The binder covered a surface of the Hymenobacter energy transducer TonB made up of an N-terminal loop and helix, a neighboring group of strands, and a positively charged helix near the C-terminus.

Target sequence: MPVLQGGIVALRCLLYQNNQLGQPESGYPTGIVFVGFIIDTTGLVRDARILRGLHPALNTEALRLANLLNGRFMPARNNNRPVAVSFTLPVHFPALAPAGRKQQKRCASSFTANTR

Starting binder, an 89-residue minibinder: DEEAENVLQYIYFSAISAIAKGMPPEEVLSRVESMLRKYMAPKHKKFAERVIKKFKKRHKVWKKKGLSEDAFYDLLMEVFEEFEEELED

In silico complex, binder last:
């Protein structure tokens, strides 16, 4: 299986902080867009496509967010060799911040670790 | 423990993939339960049972209140985030 750096909470935080259409009062439908893509043998995101859409503008934003994940996966391994695998990304509209103060700290640390 | 964190991620994103393909909430719950029991190492079996118990409790409330499929996705995510955070402590 691939390993997402920082885990589930870091992912939610990344999507929340980067979602340009994530504000509650946008006028767009609410729900979840599911994006499918390939994590290749080097951990890069390839072939992102909408698996379950919500609205054309939200679908486009979800695809952009999926491509922001480039460089954040360790590739899946089989018998200690990297393999390409499919991955499904849920993107919330409106964007959901992580619950809890501890989880929010984790999210901020993930971003600032890149700049430190 | 990093092994348990990786297994938790795997199970979560496998459940997300199933949801995206249209698997109903009751079947998703059953699969998550089965995967937690199958893939968590013996040393993490009590942790896995705690995750299952929490998920079943949240699902029961969801069902009793007649909440939407989107609310089911939210409870799935919240449970997995809660227990991921616990492993990091």
């Amino acid at each position: 299986m691939p390993v997402l750096q920082g885990g589930i909470v870091a992912l939610r935080c990344l999507l929340y902080q980067n979602n340009q259409l994530g504000q509650p009062e946008s006028g767009y439908p609410t729900g979840i867009v599911f994006v499918g893509f390939i994590i290749d043998t080097t951990g890069l995101v390839r072939d992102a496509r909408i698996l379950r859409g919500l609205h054309p503008a939200l679908n486009t934003e979800a695809l952009r967010l999926a491509n922001l994940l480039n460089g954040r996966f360790m590739p899946a391994r089989n018998n200690n060799r990297p393999v390409a695998v499919s991955f499904t990304l849920p993107v919330h509209f409106p964007a959901l911040a992580p619950a809890g103060r501890k989880q929010q700290k984790r999210c901020a640390s993930s971003f600032t670790a890149n700049t430190r | 423990d990093e092994e348990a964190e990786n297994v938790l991620q795997y199970i979560y994103f496998s459940a997300i993939s199933a949801i995206a393909k249209g698997m109903p909430p009751e079947e998703v719950l059953s699969r998550v339960e089965s995967m937690l029991r199958k893939y968590m190492a013996p040393k993490h079996k009590k942790f896995a049972e705690r995750v299952i118990k929490k998920f079943k409790k949240r699902h029961k409330v969801w069902k009793k209140k007649g909440l939407s499929e989107d609310a089911f996705y939210d409870l799935l995510m919240e449970v997995f985030e809660e227990f991921e955070e616990e492993l990091e402590d």

Every structure and binding outcome here was computed, and none was measured. In the starting model, the binder's first helix lay against mostly hydrophobic TonB residues, while its fourth helix combined packing with hydrogen bonds and salt bridges. All swaps were in the binder, and each mutant was made from the best design so far.

## Mutant 1

With Phe13Leu and Glu88Arg, the binder was a weaker predicted hit than the starting design. Phe13 had touched TonB Leu4, Leu11 and Phe87, but leucine reached only Phe87. Arg88 gained a hydrogen bond to the backbone of TonB Gly6, yet replaced a salt bridge to TonB Arg106 with like charges side by side. Either swap could have been responsible.

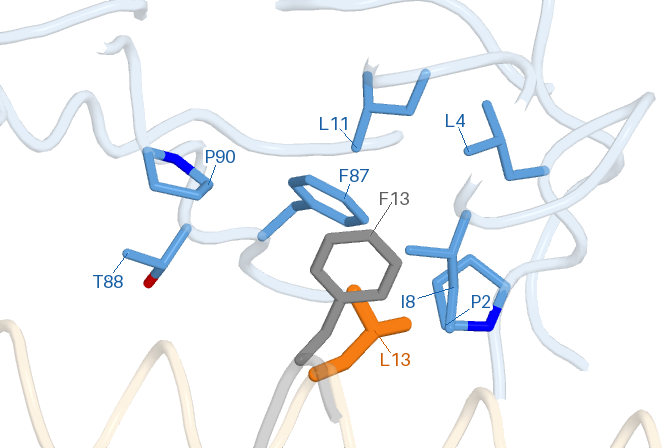
Phe13Leu, with the old side chain gray, the new one orange, and TonB residues including Leu4, Leu11 and Phe87 blue. Each close-up shows one of several predicted models, with close polar atoms joined by dashes; some don't hold up in repeat predictions, and the text doesn't count them.

## Mutant 2

Phe13Met and Glu85Arg were predicted to make a far poorer binder than the start. Methionine touched TonB Met1 and Phe87 but left Leu4 and Leu11. Arg85 gave up contacts with TonB Lys102 and Gln103 and sat near Arg106, suggesting another combination of lost packing and repulsion.

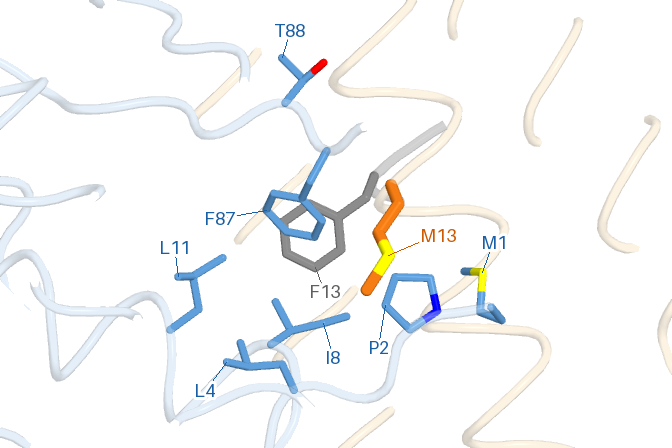
Phe13Met beside TonB Met1, Leu4, Leu11 and Phe87.

## Mutant 3

Carrying Ala20Val and Glu82Gln, the binder was essentially unchanged in modelled binding. Valine kept alanine's contact with TonB Phe34 and added Leu51 and Thr88, although binder Ile19 came away from Phe34. Position 82 had little contact before or after. Neither swap was kept.

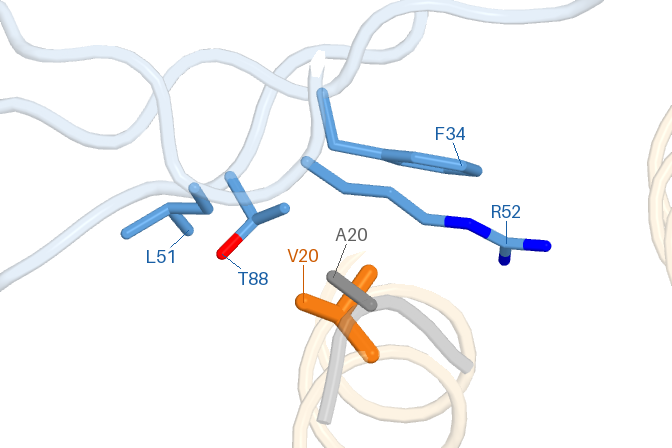
Ala20Val among TonB Phe34, Leu51, Arg52 and Thr88.

## Mutant 4

On its own, Phe80Tyr appeared to disfavor predicted binding strongly. The ring still met TonB Ile8, but neighboring binder Glu81 lost its packing against TonB Ile8, Val9 and Arg12. The added hydroxyl may have been hard to accommodate there.

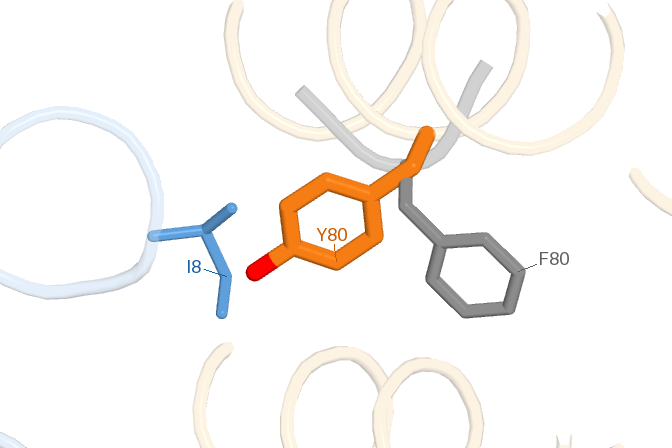
Phe80Tyr next to TonB Ile8.

## Mutant 5

The Ser17Ala mutant was expected to bind about as tightly as the start. Both side chains only grazed TonB Thr88, so the serine hydroxyl probably contributed little. The starting design remained the best so far.

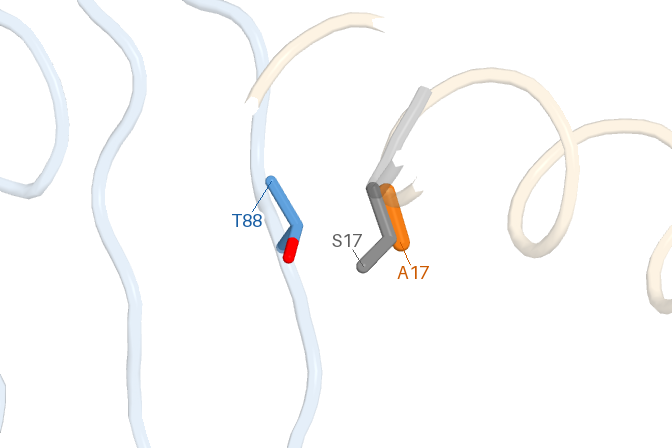
Ser17Ala near TonB Thr88.

## Mutant 6

Modelling Phe13Tyr with Ala20Ser suggested poorer binding. Tyrosine kept TonB Leu11 and Phe87 but traded Leu4 for Ile8, while serine still touched Phe34. All three mutants at position 13 lost both its Leu4 contact and binder Gln9's hydrogen bond to the Leu4 backbone. Phenylalanine may help seat that loop, though each mutant carried a second swap.

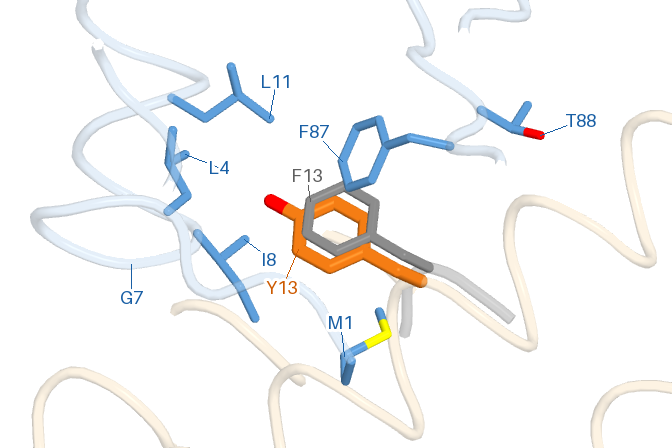
Phe13Tyr with TonB Leu4, Ile8, Leu11 and Phe87.

## Mutant 7

With Phe80Leu, the binder was a much weaker predicted hit than the start. Leucine scarcely reached TonB Ile8, where the ring had rested. Together with the tyrosine result, this suggested that position 80 needed both phenylalanine's reach and its wholly nonpolar ring.

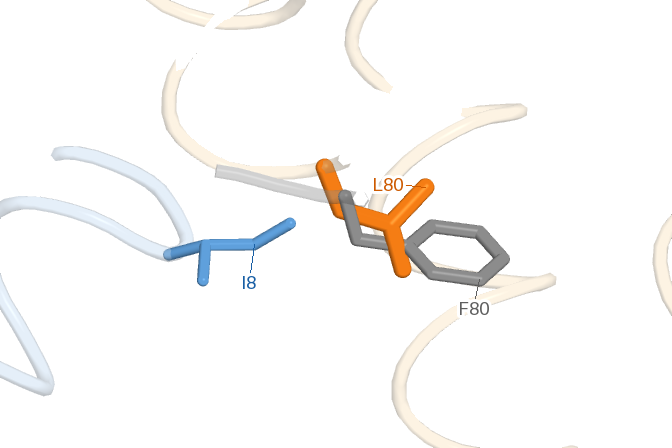
Phe80Leu beside TonB Ile8.

## Mutant 8

Asp70Ser was predicted to leave binding about the same, and was not kept. Aspartate had only brushed TonB Thr30 and Gly31, and serine brushed Gly31, so there was apparently little to lose.

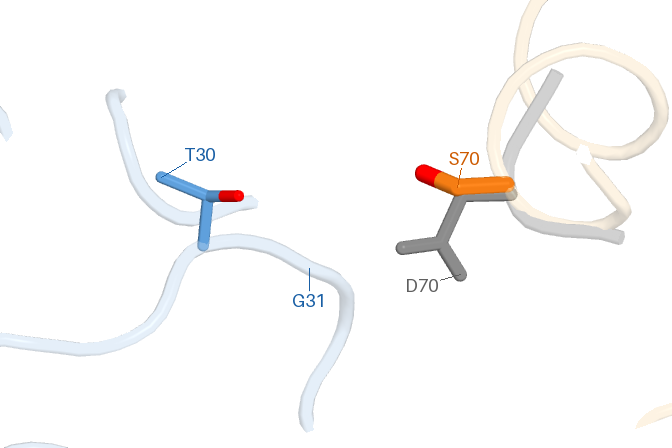
Asp70Ser near TonB Thr30 and Gly31.

## Mutant 9

Carrying Tyr73Asp and Glu78Leu, the binder was impaired in computed binding. Tyr73 had rested on TonB Ile32 and Phe34 and hydrogen-bonded to Arg52. Aspartate kept only Ile32 and added a hydrogen bond to TonB His92. Leu78 hardly reached TonB Arg12, so removing a ring from the hydrophobic strand surface seemed the likelier cause.

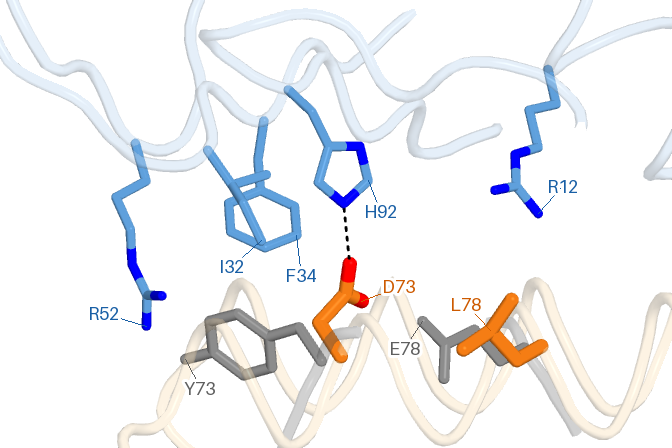
Tyr73Asp and Glu78Leu with TonB Arg12, Ile32, Phe34, Arg52 and His92.

## Mutant 10

Taken together, Tyr73Phe and Met77Gln appeared to favor predicted binding. Phenylalanine lost tyrosine's contacts with TonB Phe34 and Arg52 but lay against Ile32, Pro90 and His92. Gln77 kept methionine's contact with TonB Arg12 and replaced packing against His92 with a hydrogen bond. A nonpolar ring and an amide plausibly suited this mixed patch, though neither was tested alone. This became the best design so far.

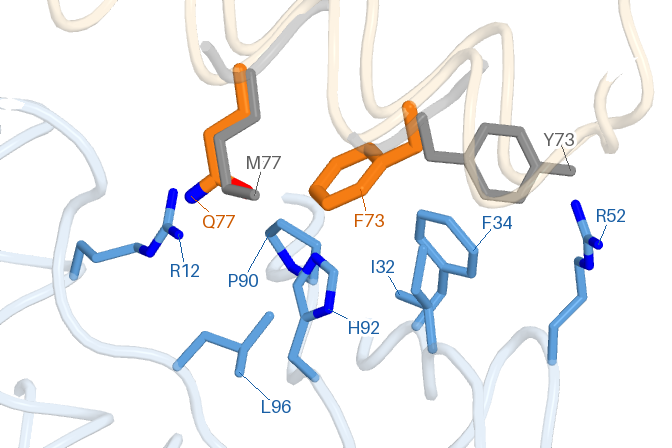
Tyr73Phe and Met77Gln with TonB Arg12, Ile32, Phe34, Pro90 and His92.

## Mutant 11

The mutant with Tyr12His and Ser17Asn was expected to bind much less tightly than the best design so far. Histidine still touched TonB Ile8, and asparagine gained a hydrogen bond to Thr88, but binder Gln9 lost its hold on TonB Leu4. The smaller, more polar ring may have covered Ile8 less well, although the direct contacts did not explain so large a drop.

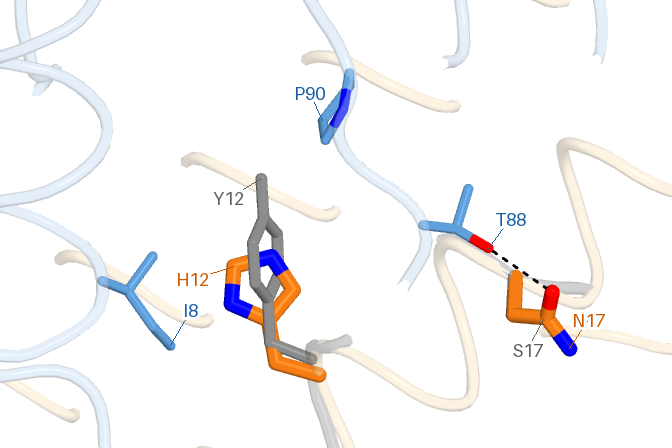
Tyr12His and Ser17Asn with TonB Ile8, Thr88 and Pro90.

## Mutant 12

Modelling Asp74Ile suggested better binding, and the swap was carried forward. Aspartate's hydrogen bond to TonB His92 gave way to packing against TonB Leu96, while binder Asp70 took over as a partner for His92. The gain may have come from adding hydrophobic contact without leaving the histidine unpaired.

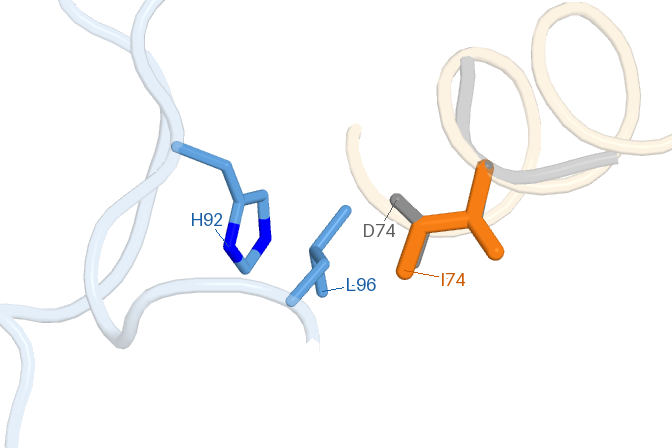
Asp74Ile beside TonB His92 and Leu96.

## Mutant 13

With Gln9Phe, Ile16Thr, Gly22Tyr and Glu81Leu, the binder was a far weaker predicted hit than the best design so far. Phe9 reached TonB Gly7, Ile8 and Phe87 but lost the backbone hydrogen bond to Leu4. Leu81 preserved glutamate's packing without its salt bridge to TonB Arg12. Thr16 kept isoleucine's partners, and Tyr22 leaned on TonB Arg52. New packing seemingly failed to make up for lost polar bonds, but no single swap could be blamed.

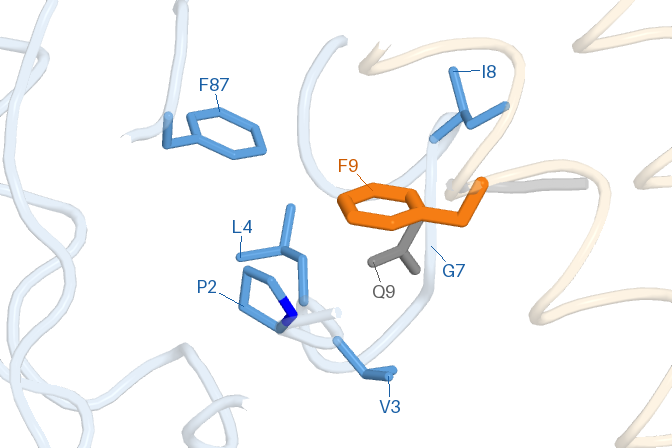
Gln9Phe among TonB Val3, Leu4, Gly7, Ile8 and Phe87.

## Mutant 14

Ile16Val, Ser17Ala, Ala20Val and Glu85Leu were predicted to make a better binder, and all were kept. Val16 held TonB Phe34 and Pro90 but released Thr88. Val20 covered TonB Phe34, Leu51 and Thr88, and its backbone hydrogen-bonded to Arg52. Leu85 stayed against TonB Val9 and Gln103 without glutamate's hydrogen bond, and Ala17 remained peripheral.

Ser17Ala and Ala20Val had each appeared in a neutral mutant earlier. Shrinking position 16 may have complemented enlarging position 20, a helical turn away, or leucine may have better suited TonB Val9. These possibilities were not separated.

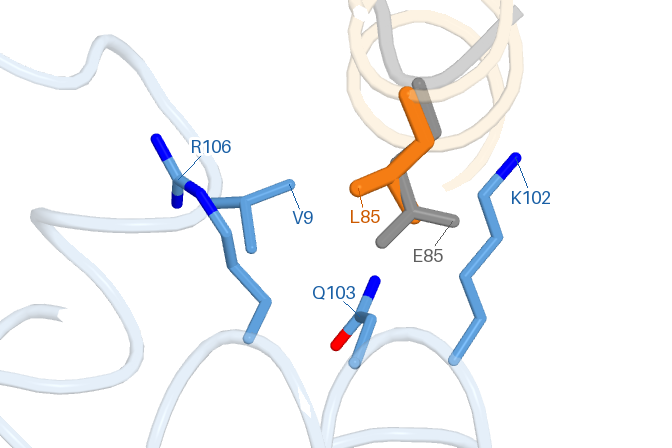
Glu85Leu with TonB Val9, Lys102, Gln103 and Arg106.

## Mutant 15

Carrying Ala17Leu, Glu69Asp, Glu81Phe and Glu84Met, the binder was severely impaired in modelled binding relative to the best design so far. The shorter Asp69 lost a salt bridge to TonB Arg52, and Phe81 lost one to TonB Arg12. Met84 could not reproduce glutamate's hydrogen bonds to the backbone of TonB Ile8 and Val9, while Leu17 added no firm contact. The combined polar losses probably mattered most.

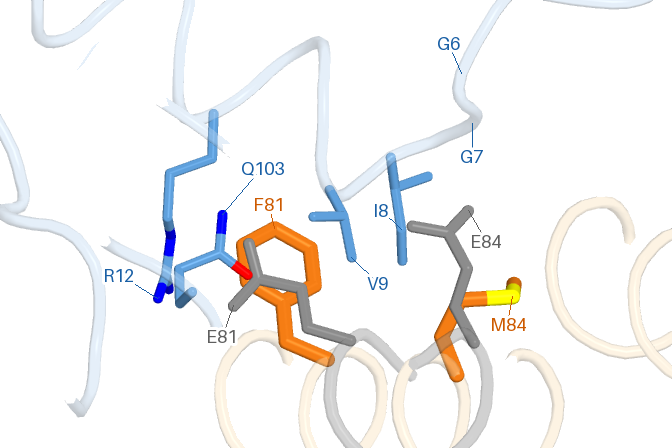
Glu81Phe and Glu84Met with TonB Gly7, Ile8, Val9, Arg12 and Gln103.

## Mutant 16

Together, Val16Glu and Glu84Ser appeared to disfavor predicted binding sharply. Glu16 brought charge to a hydrophobic patch, keeping TonB Pro90 but losing Phe34. Ser84 lost the backbone hydrogen bonds to TonB Ile8 and Val9. A carboxylate suits the exposed amides at the start of a helix, and serine was probably too short to substitute.

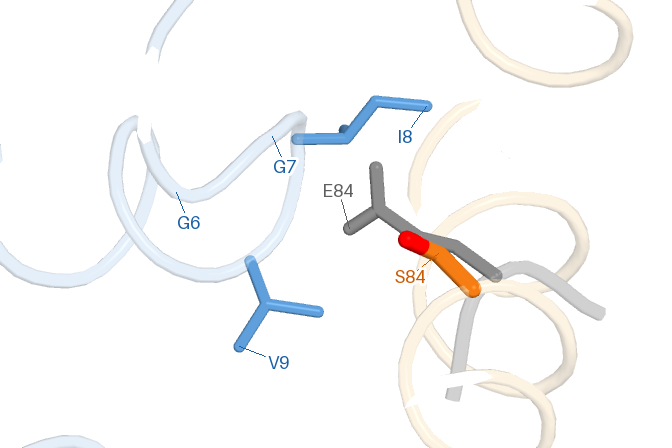
Glu84Ser near TonB Gly6, Gly7, Ile8 and Val9.

## The resulting design

Mutant 14 was the best overall, with far better predicted binding than the start and a confidently modelled interface. It carried Ile16Val, Ser17Ala, Ala20Val, Tyr73Phe, Asp74Ile, Met77Gln and Glu85Leu.

Final sequence: DEEAENVLQYIYFSAVAAIVKGMPPEEVLSRVESMLRKYMAPKHKKFAERVIKKFKKRHKVWKKKGLSEDAFFILLQEVFEEFELELED

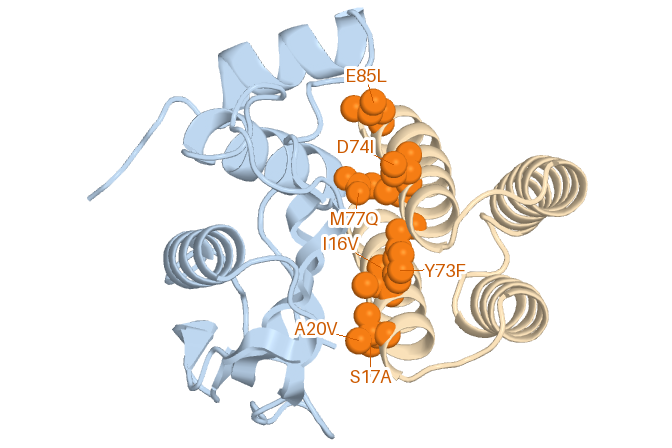
The final complex, with TonB pale blue, the binder pale orange, and side chains that differ from the start as orange spheres.

## What this surface wanted

The predictions favored aromatic cover for TonB's N-terminal region, with binder Phe80 and Tyr12 on Ile8, and binder Phe13 against Leu4, Leu11 and nearby Phe87. The evidence was clearest for Phe80, where both single swaps were very costly. Over TonB's strands, they favored compact hydrophobic residues at binder positions 16 and 20, a nonpolar ring at 73, isoleucine at 74, and a hydrogen-bond partner for TonB His92 at 77. Of these, only Ile74 was shown to help by itself.

The favored designs also retained binder Gln9 and Glu84 for bonding to TonB's backbone, and binder Glu69, Glu81, Glu88 and Asp89 opposite TonB Arg52, Arg12, Arg106 and Lys102, respectively. Position 85 accepted leucine. Though the evidence came from combined swaps, the predictions argued against arginine at 85 or 88, acids at 16 or 73, and trading the polar bonds at 9, 81 and 84 for hydrophobic bulk.